Stepwise mutation of a minibinder against a TfoX N-terminal domain-containing protein

The target was a TfoX N-terminal domain-containing protein from Magnetospirillum.

Target sequence: MSRKPKGPSSEDQAAAGLAHELFSDLGPIRMRRMFGGAGLYCGELFFAIILDGVLYLKGDGDSADDYRAAGSEAFTWHNPKTGKDVTMNFFTLPEDAVDDADRALDWGRVALAAAMRAGMRNGGR

Starting binder sequence: SEEEEEELKEAIRGLIDFIRIGLEDLKEQLEDNEKIMKKVERLSKRLDRIVRKFEKGEASLEEIFDMLVKLLRAVMKVYESAISQ

In silico complex, binder last:
Amino acid sequence: MSRKPKGPSSEDQAAAGLAHELFSDLGPIRMRRMFGGAGLYCGELFFAIILDGVLYLKGDGDSADDYRAAGSEAFTWHNPKTGKDVTMNFFTLPEDAVDDADRALDWGRVALAAAMRAGMRNGGR
Amino acid sequence: SEEEEEELKEAIRGLIDFIRIGLEDLKEQLEDNEKIMKKVERLSKRLDRIVRKFEKGEASLEEIFDMLVKLLRAVMKVYESAISQ
């Protein structure tokens, strides 16, 4: 159960601090350990994840093209036999959002919208 | 190619480890939630079966990879539902 270090890496802590700085105007941000990193919640909505010091925002079919157009990279598992990536619909924060608070909040709202759509599908199960 | 095959095996090992950590983190945080823990138990058994197939060569590497991706997605859904309860 405790085979991994209990504290997050310095890179994970830096990514968490950035996320609080960029997204606190959306509402209170809560964190939960997941996959050895951290999942970020605004209210009950899981909208971002930190893995290996990288902050990813939640996307879906409605938003994936917007993330890609902004230069974001999807969190993927590469399949060398097919030569294609299998995406988990999480996207790196666009770099221009780091220095532009209004752009960061806009991307946070995109991630929350994706989380709300996912919640509506899960709730209807 | 042989190089692509070895890369896929490494991706499979990494994905197995990633899923295992995700399931362990759920156990540690939500052990008091019976519905979640039943899901975690079922997903853990799925992982064990996939790992056995991988180790015994009972399925192609692409089939193993696809099964693990589906399993990862199922684990992610538990995280989504567990927090939104």

All structures were generated by a model, and all effects on binding were predicted from them rather than measured.

In the first step, E24D and E80R greatly weakened predicted binding. Binder E80, on helix 3, had lain against target F46, formed a salt bridge with K58 and hydrogen-bonded to N122, whereas E24 on helix 1 had no lasting contact. The variant could not be placed reliably on the target. An arginine facing K58 would plausibly turn attraction into repulsion, although the two mutations were not separated. The starting design remained the baseline.

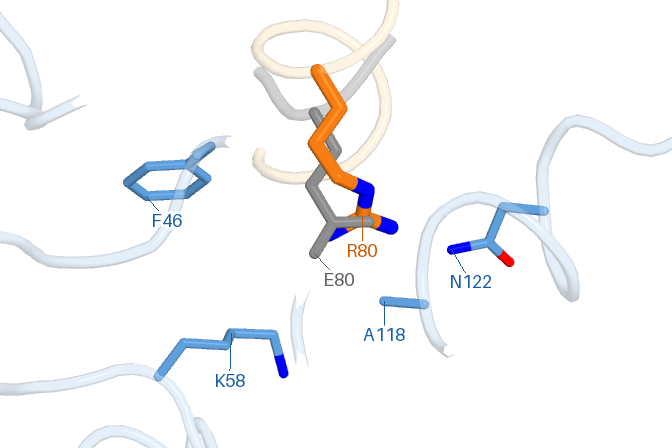
E80R is shown with target F46, K58, A118 and N122, with the old side chain gray, the new one orange and target residues blue. Each close-up shows one of several predicted models, with close polar atoms joined by dashes; the text counts only contacts that most of the models share.

L8E and R73F left the binder's modelled hold about as it was. Position 8 on helix 1 exchanged target P80 for K81. On helix 3, R73 had hydrogen-bonded to the backbone of target T87 and touched M88, while F73 rested on V86. Binder F18 and M76 picked up contact with M88, so gains and losses may have cancelled. Neither mutation was kept.

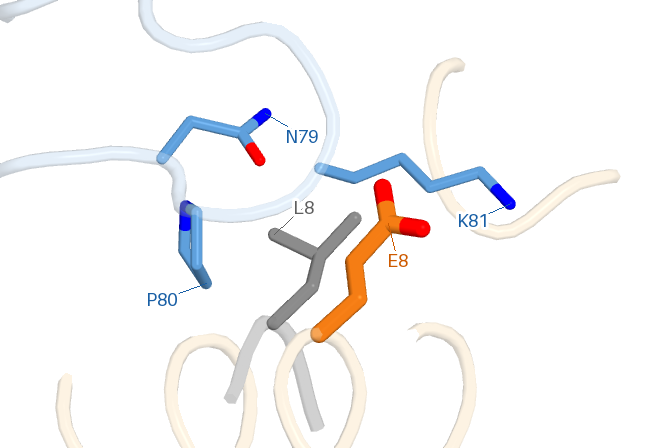
L8E is shown with target N79, P80 and K81.

With F18L, E28L, M76Y and K77D, predicted binding moved sharply downward, and the set was discarded. Binder F18 on helix 1 had nestled among target F35, L51, F75 and W77, and M76 on helix 3 among F35, F46 and F90. Binder E28 and K77 had no stable partners. No dependable complex emerged, perhaps because leucine underfilled one hydrophobic site while the rigid tyrosine crowded the other.

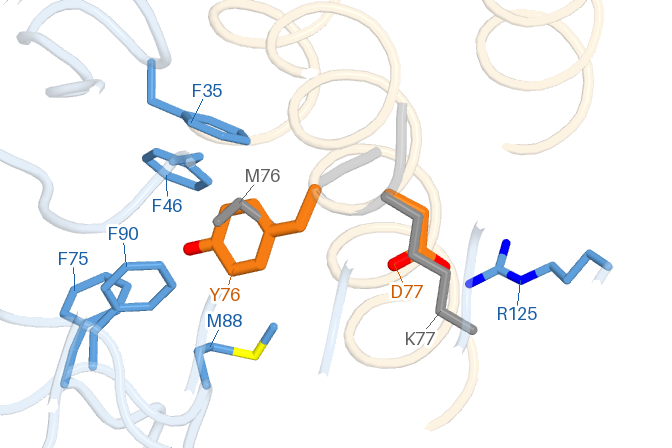
M76Y and K77D are overlaid on the earlier pose with target F35, F46, F75, M88, F90 and R125.

In terms of computed binding, G22V with D66Y was a setback, and the baseline stood. Binder G22 on helix 1 had only grazed target F35, whereas V22 met M88 in a different binding orientation. Position 66 on helix 3 went from no steady contact to brushing target M1. The lack of a side chain at position 22 may have let the helix approach F35 closely.

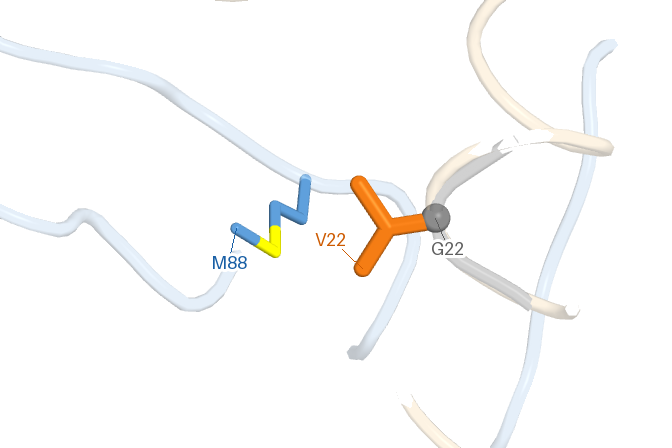
G22V is shown with target M88, with the old binder overlaid on the new pose.

E7A and E62D strengthened predicted binding and entered the baseline. On helix 1, A7 touched target P80 just as E7 had. On helix 3, E62 had formed a salt bridge with target K81, whereas the shorter D62 hydrogen-bonded to N79. Alanine may suit the nonpolar proline ring, and aspartate may fit this loop better, but neither mutation could be credited alone.

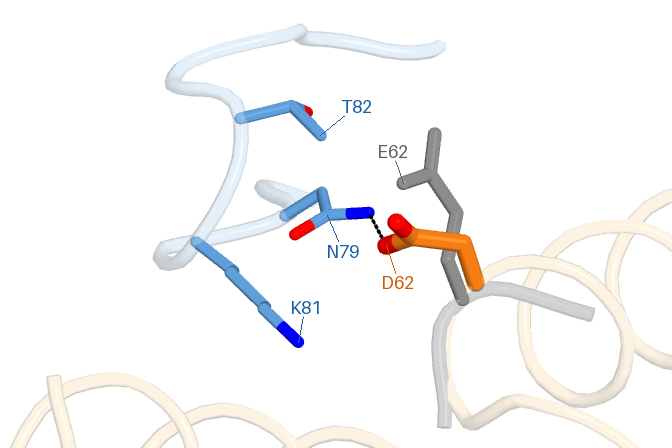
E62D is shown with target N79, K81 and T82.

F18Y and V69W left the expected hold far looser and were rejected. Binder F18 had occupied the largely aromatic site around target F35 and W77, and V69 on helix 3 had leaned on target V86. The variant had no trustworthy placement. An added hydroxyl in a nonpolar site, a bulky indole in place of valine, or both could have spoiled the fit.

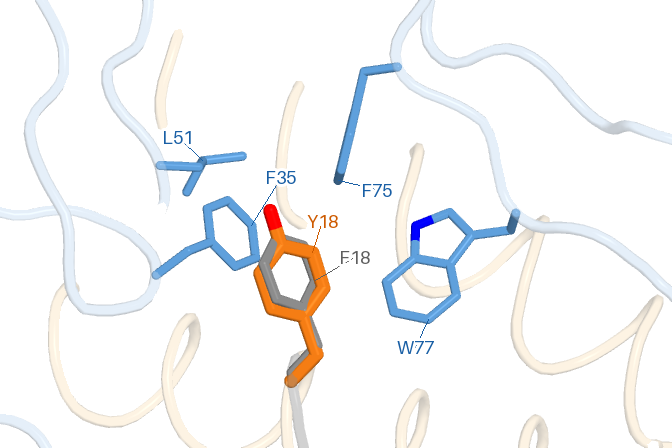
F18Y is overlaid on the earlier pose with target F35, L51, F75 and W77.

With A11T, D25E, V69G and A74D, predicted binding moved upward, and all four joined the baseline. On helix 1, D25 had hydrogen-bonded to the backbone of target F35 and G36. E25 kept those bonds, added one to the M34 backbone and formed a salt bridge with R33, presumably through its longer reach. Binder T11 settled against target W77, which A11 had only skimmed. On helix 3, G69 retained little contact with target V86, and position 74 stayed uninvolved. The helix 1 gains offered a likely, though unisolated, explanation.

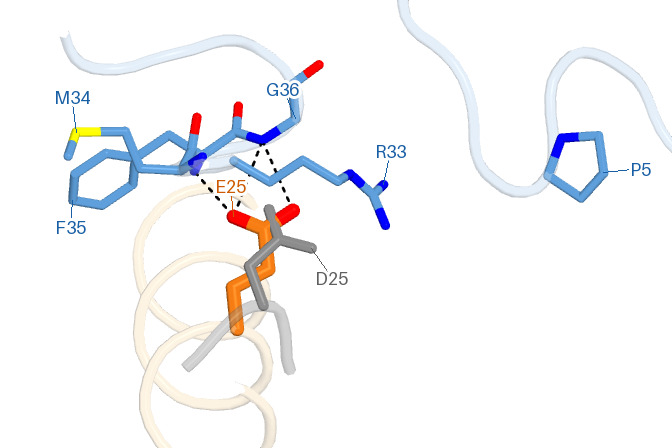
D25E is shown with target P5, R33, M34, F35 and G36.

For modelled binding, E5D, G14L, F18K and F65V were a large step backward and were dropped. Binder F18 had contacted target F35, L51, F75, W77 and M88, but K18 merely grazed F35 and D52. F65 on helix 3 had spanned target W77, H78, N79, D85 and V86, while V65 scarcely reached V86. On helix 1, D5 lost a salt bridge to target K81, and L14 lost glycine's faint contact with W77. Removing two well-packed aromatic rings probably did most of the damage.

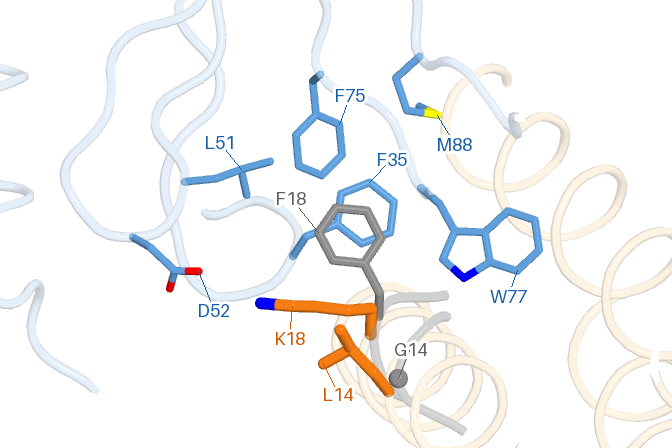
F18K and G14L are shown with target F35, L51, D52, F75, W77 and M88.

F18Y and L72T greatly weakened predicted binding, leaving the baseline unchanged. Both new side chains still touched target F35 and W77, but Y18 lost L51, F75 and M88, and T72 on helix 3 also lost M88. Each brought a hydroxyl to a hydrophobic surface, where shedding water without gaining a hydrogen bond would likely be costly.

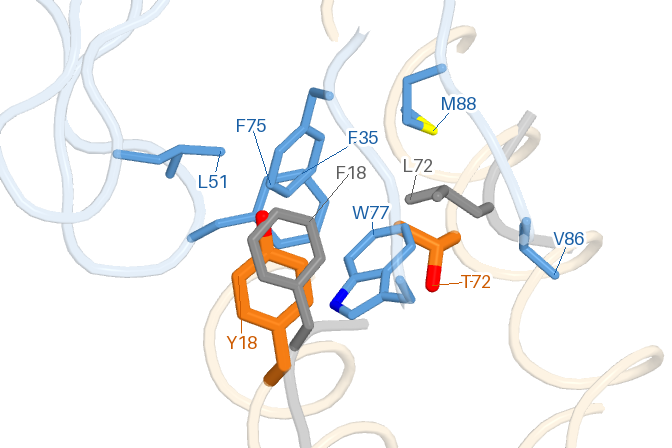
F18Y and L72T are shown with target F35, L51, F75, W77, V86 and M88.

F18Y and E80K left the computed hold much looser and were not retained. Y18 kept target F35, F75 and W77 but lost L51 and M88. Binder K80 hydrogen-bonded to the backbone of target A118, giving up glutamate's links to K58 and N122. The salt bridge from binder E25 to target R33 also disappeared. Poorer packing and charge reversal could each have contributed.

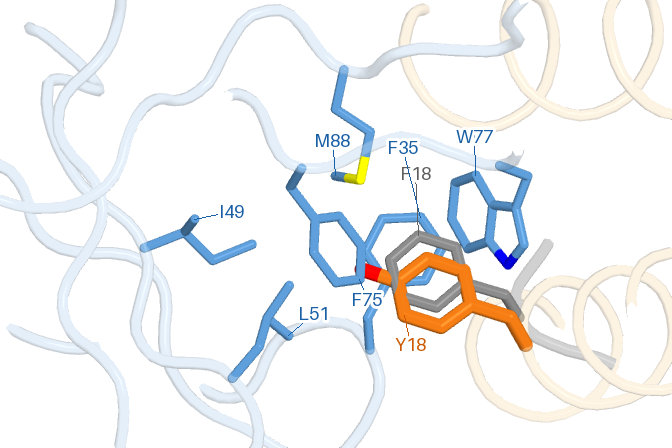
F18Y is shown with target F35, I49, L51, F75, W77 and M88.

With L8E and S84P, predicted binding rose, giving a new baseline. Binder L8 had by now rested on target N79, and E8 added a hydrogen bond to it and contact with K81. In the binder's C-terminal loop, S84 had touched target E44, whereas P84 lay against R30 and Y41 and hydrogen-bonded to R30 through its backbone. Proline may have steadied this tail. The neutral result with L8E earlier pointed the same way, although that variant had a different background and partner mutation.

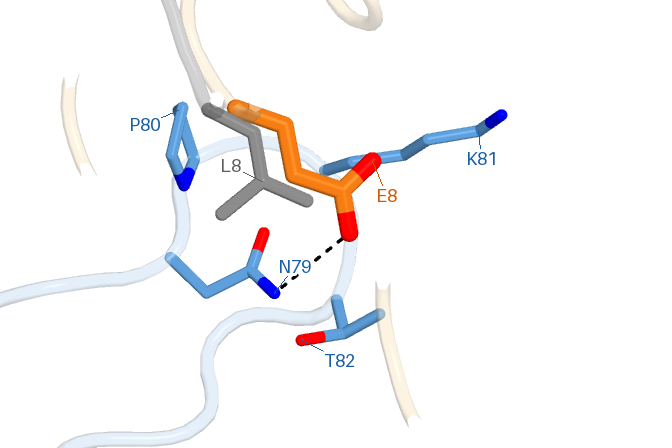
L8E is shown with target N79, P80, K81 and T82.

In terms of expected binding, E4W and L15S on helix 1 were a large loss and were discarded. Binder L15 had packed against target W77 and V86, which the small, polar S15 hardly reached. W4 added target T82 to the existing K81 contact, while binder E8 lost its grip on N79. Extra contact at the edge apparently could not replace these interactions.

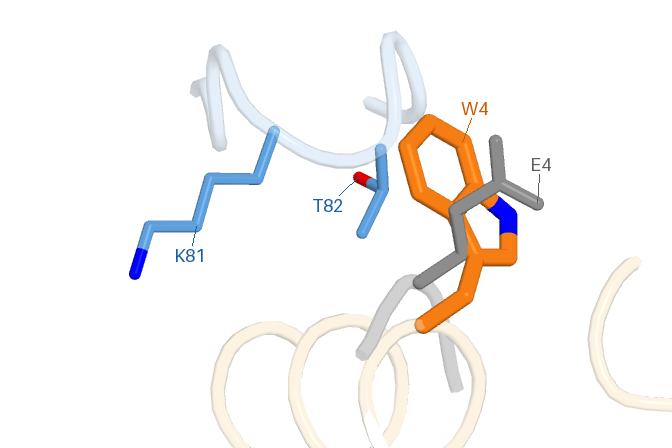
E4W is shown with target K81 and T82.

I83D and P84R severely weakened predicted binding, so the baseline held. Binder I83 had touched target E44, and P84 had engaged R30 and Y41. Neither replacement found a steady partner, and the binder shifted. Like-charge repulsion was a plausible cause, with aspartate introduced near target E44 and arginine near R30.

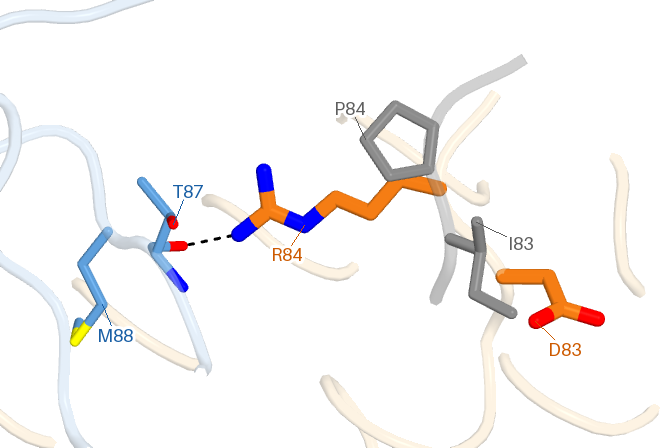
I83D and P84R are shown with target T87 and M88, with the old binder overlaid on the new pose.

E8H, F18L, E25M and A82G left the modelled hold far looser and were rejected. The mutations affected the binder's E8 bond to target N79, its F18 packing, its E25 network with target R33 through G36, and the contact of its loop residue A82 with target R32. With so much altered and no reliable complex, the loss could not be apportioned.

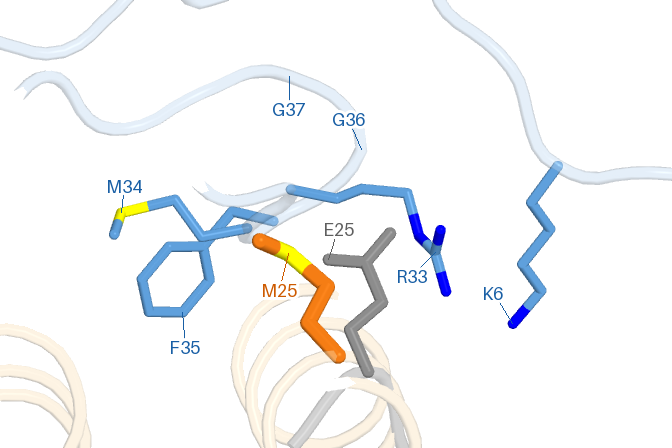
E25M is overlaid on the earlier pose with target K6, R33, M34, F35, G36 and G37.

With E4D and E25Y, predicted binding fell steeply, and neither was kept. Binder E4 had only lain against target K81, while E25 had paired with R33 and the backbone of F35 and G36. No convincing placement was found. Tyrosine, being bulky and uncharged, probably could not reproduce the carboxylate's bonds.

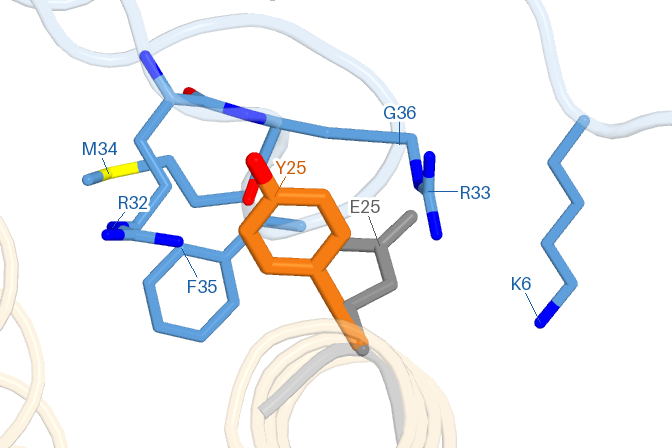
E25Y is overlaid on the earlier pose with target K6, R32, R33, M34, F35 and G36.

For computed binding, E25Y with E28L was a large step backward from the baseline. Again the binder had no dependable position. Because E28 on helix 1 had made no lasting target contact, losing the E25 network was the likelier cause, consistent with the preceding step.

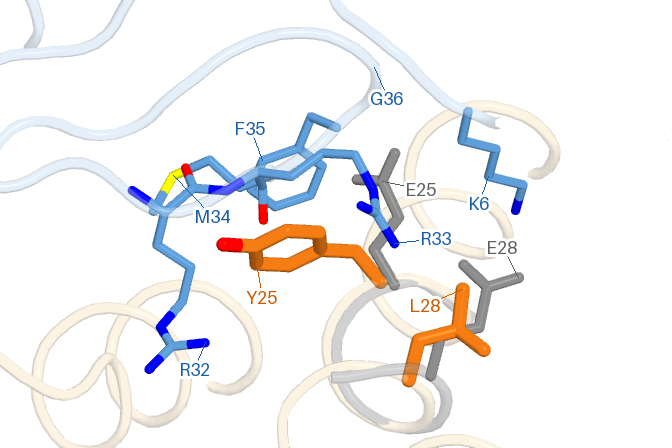
E25Y and E28L are overlaid on the earlier pose with target K6, R32, R33, M34, F35 and G36.

The best design therefore carried E7A, L8E, A11T, D25E, E62D, V69G, A74D and S84P. It was predicted to bind far better than the starting design, with a confidently modelled interface.

Final binder sequence: SEEEEEAEKETIRGLIDFIRIGLEELKEQLEDNEKIMKKVERLSKRLDRIVRKFEKGEASLDEIFDMLGKLLRDVMKVYESAIPQ

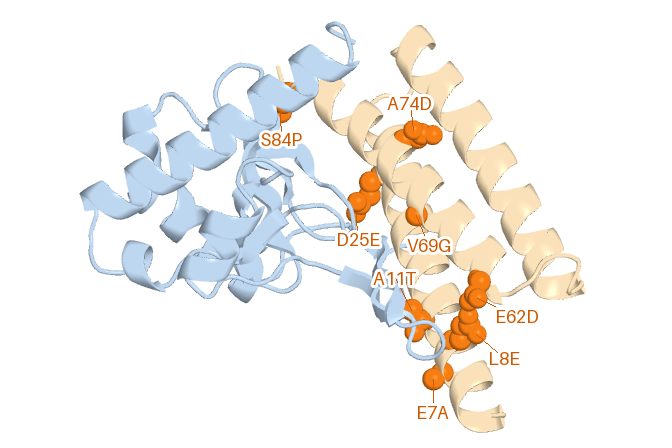
The final complex is shown with the target pale blue, the binder pale orange and side chains differing from the start as orange spheres.

Overall, the predictions favored a hydrophobic face on helices 1 and 3 covering target F35, W77 and their neighbours. Binder F18 and F65 supplied aromatic rings, supported by nonpolar L15, I21, L72, V75 and M76 and by the ring of Y79. Around this core they favored glutamate at binder position 25 for target R33 and the adjoining loop backbone, and glutamate at 80 for target K58 and N122. At the edges, the favored designs carried acidic residues at 8 and 62 near the target's N79 to T82 loop, and proline at 84 against target R30 and Y41.

The predictions disfavored variants that replaced binder F18, even with tyrosine, put smaller or polar residues at 15, 65 or 72, removed the carboxylate at 25, or enlarged G22. They also disfavored positive charge at 80 or 84 and negative charge at 83. Because every step combined mutations, these preferences for individual positions remained inferences.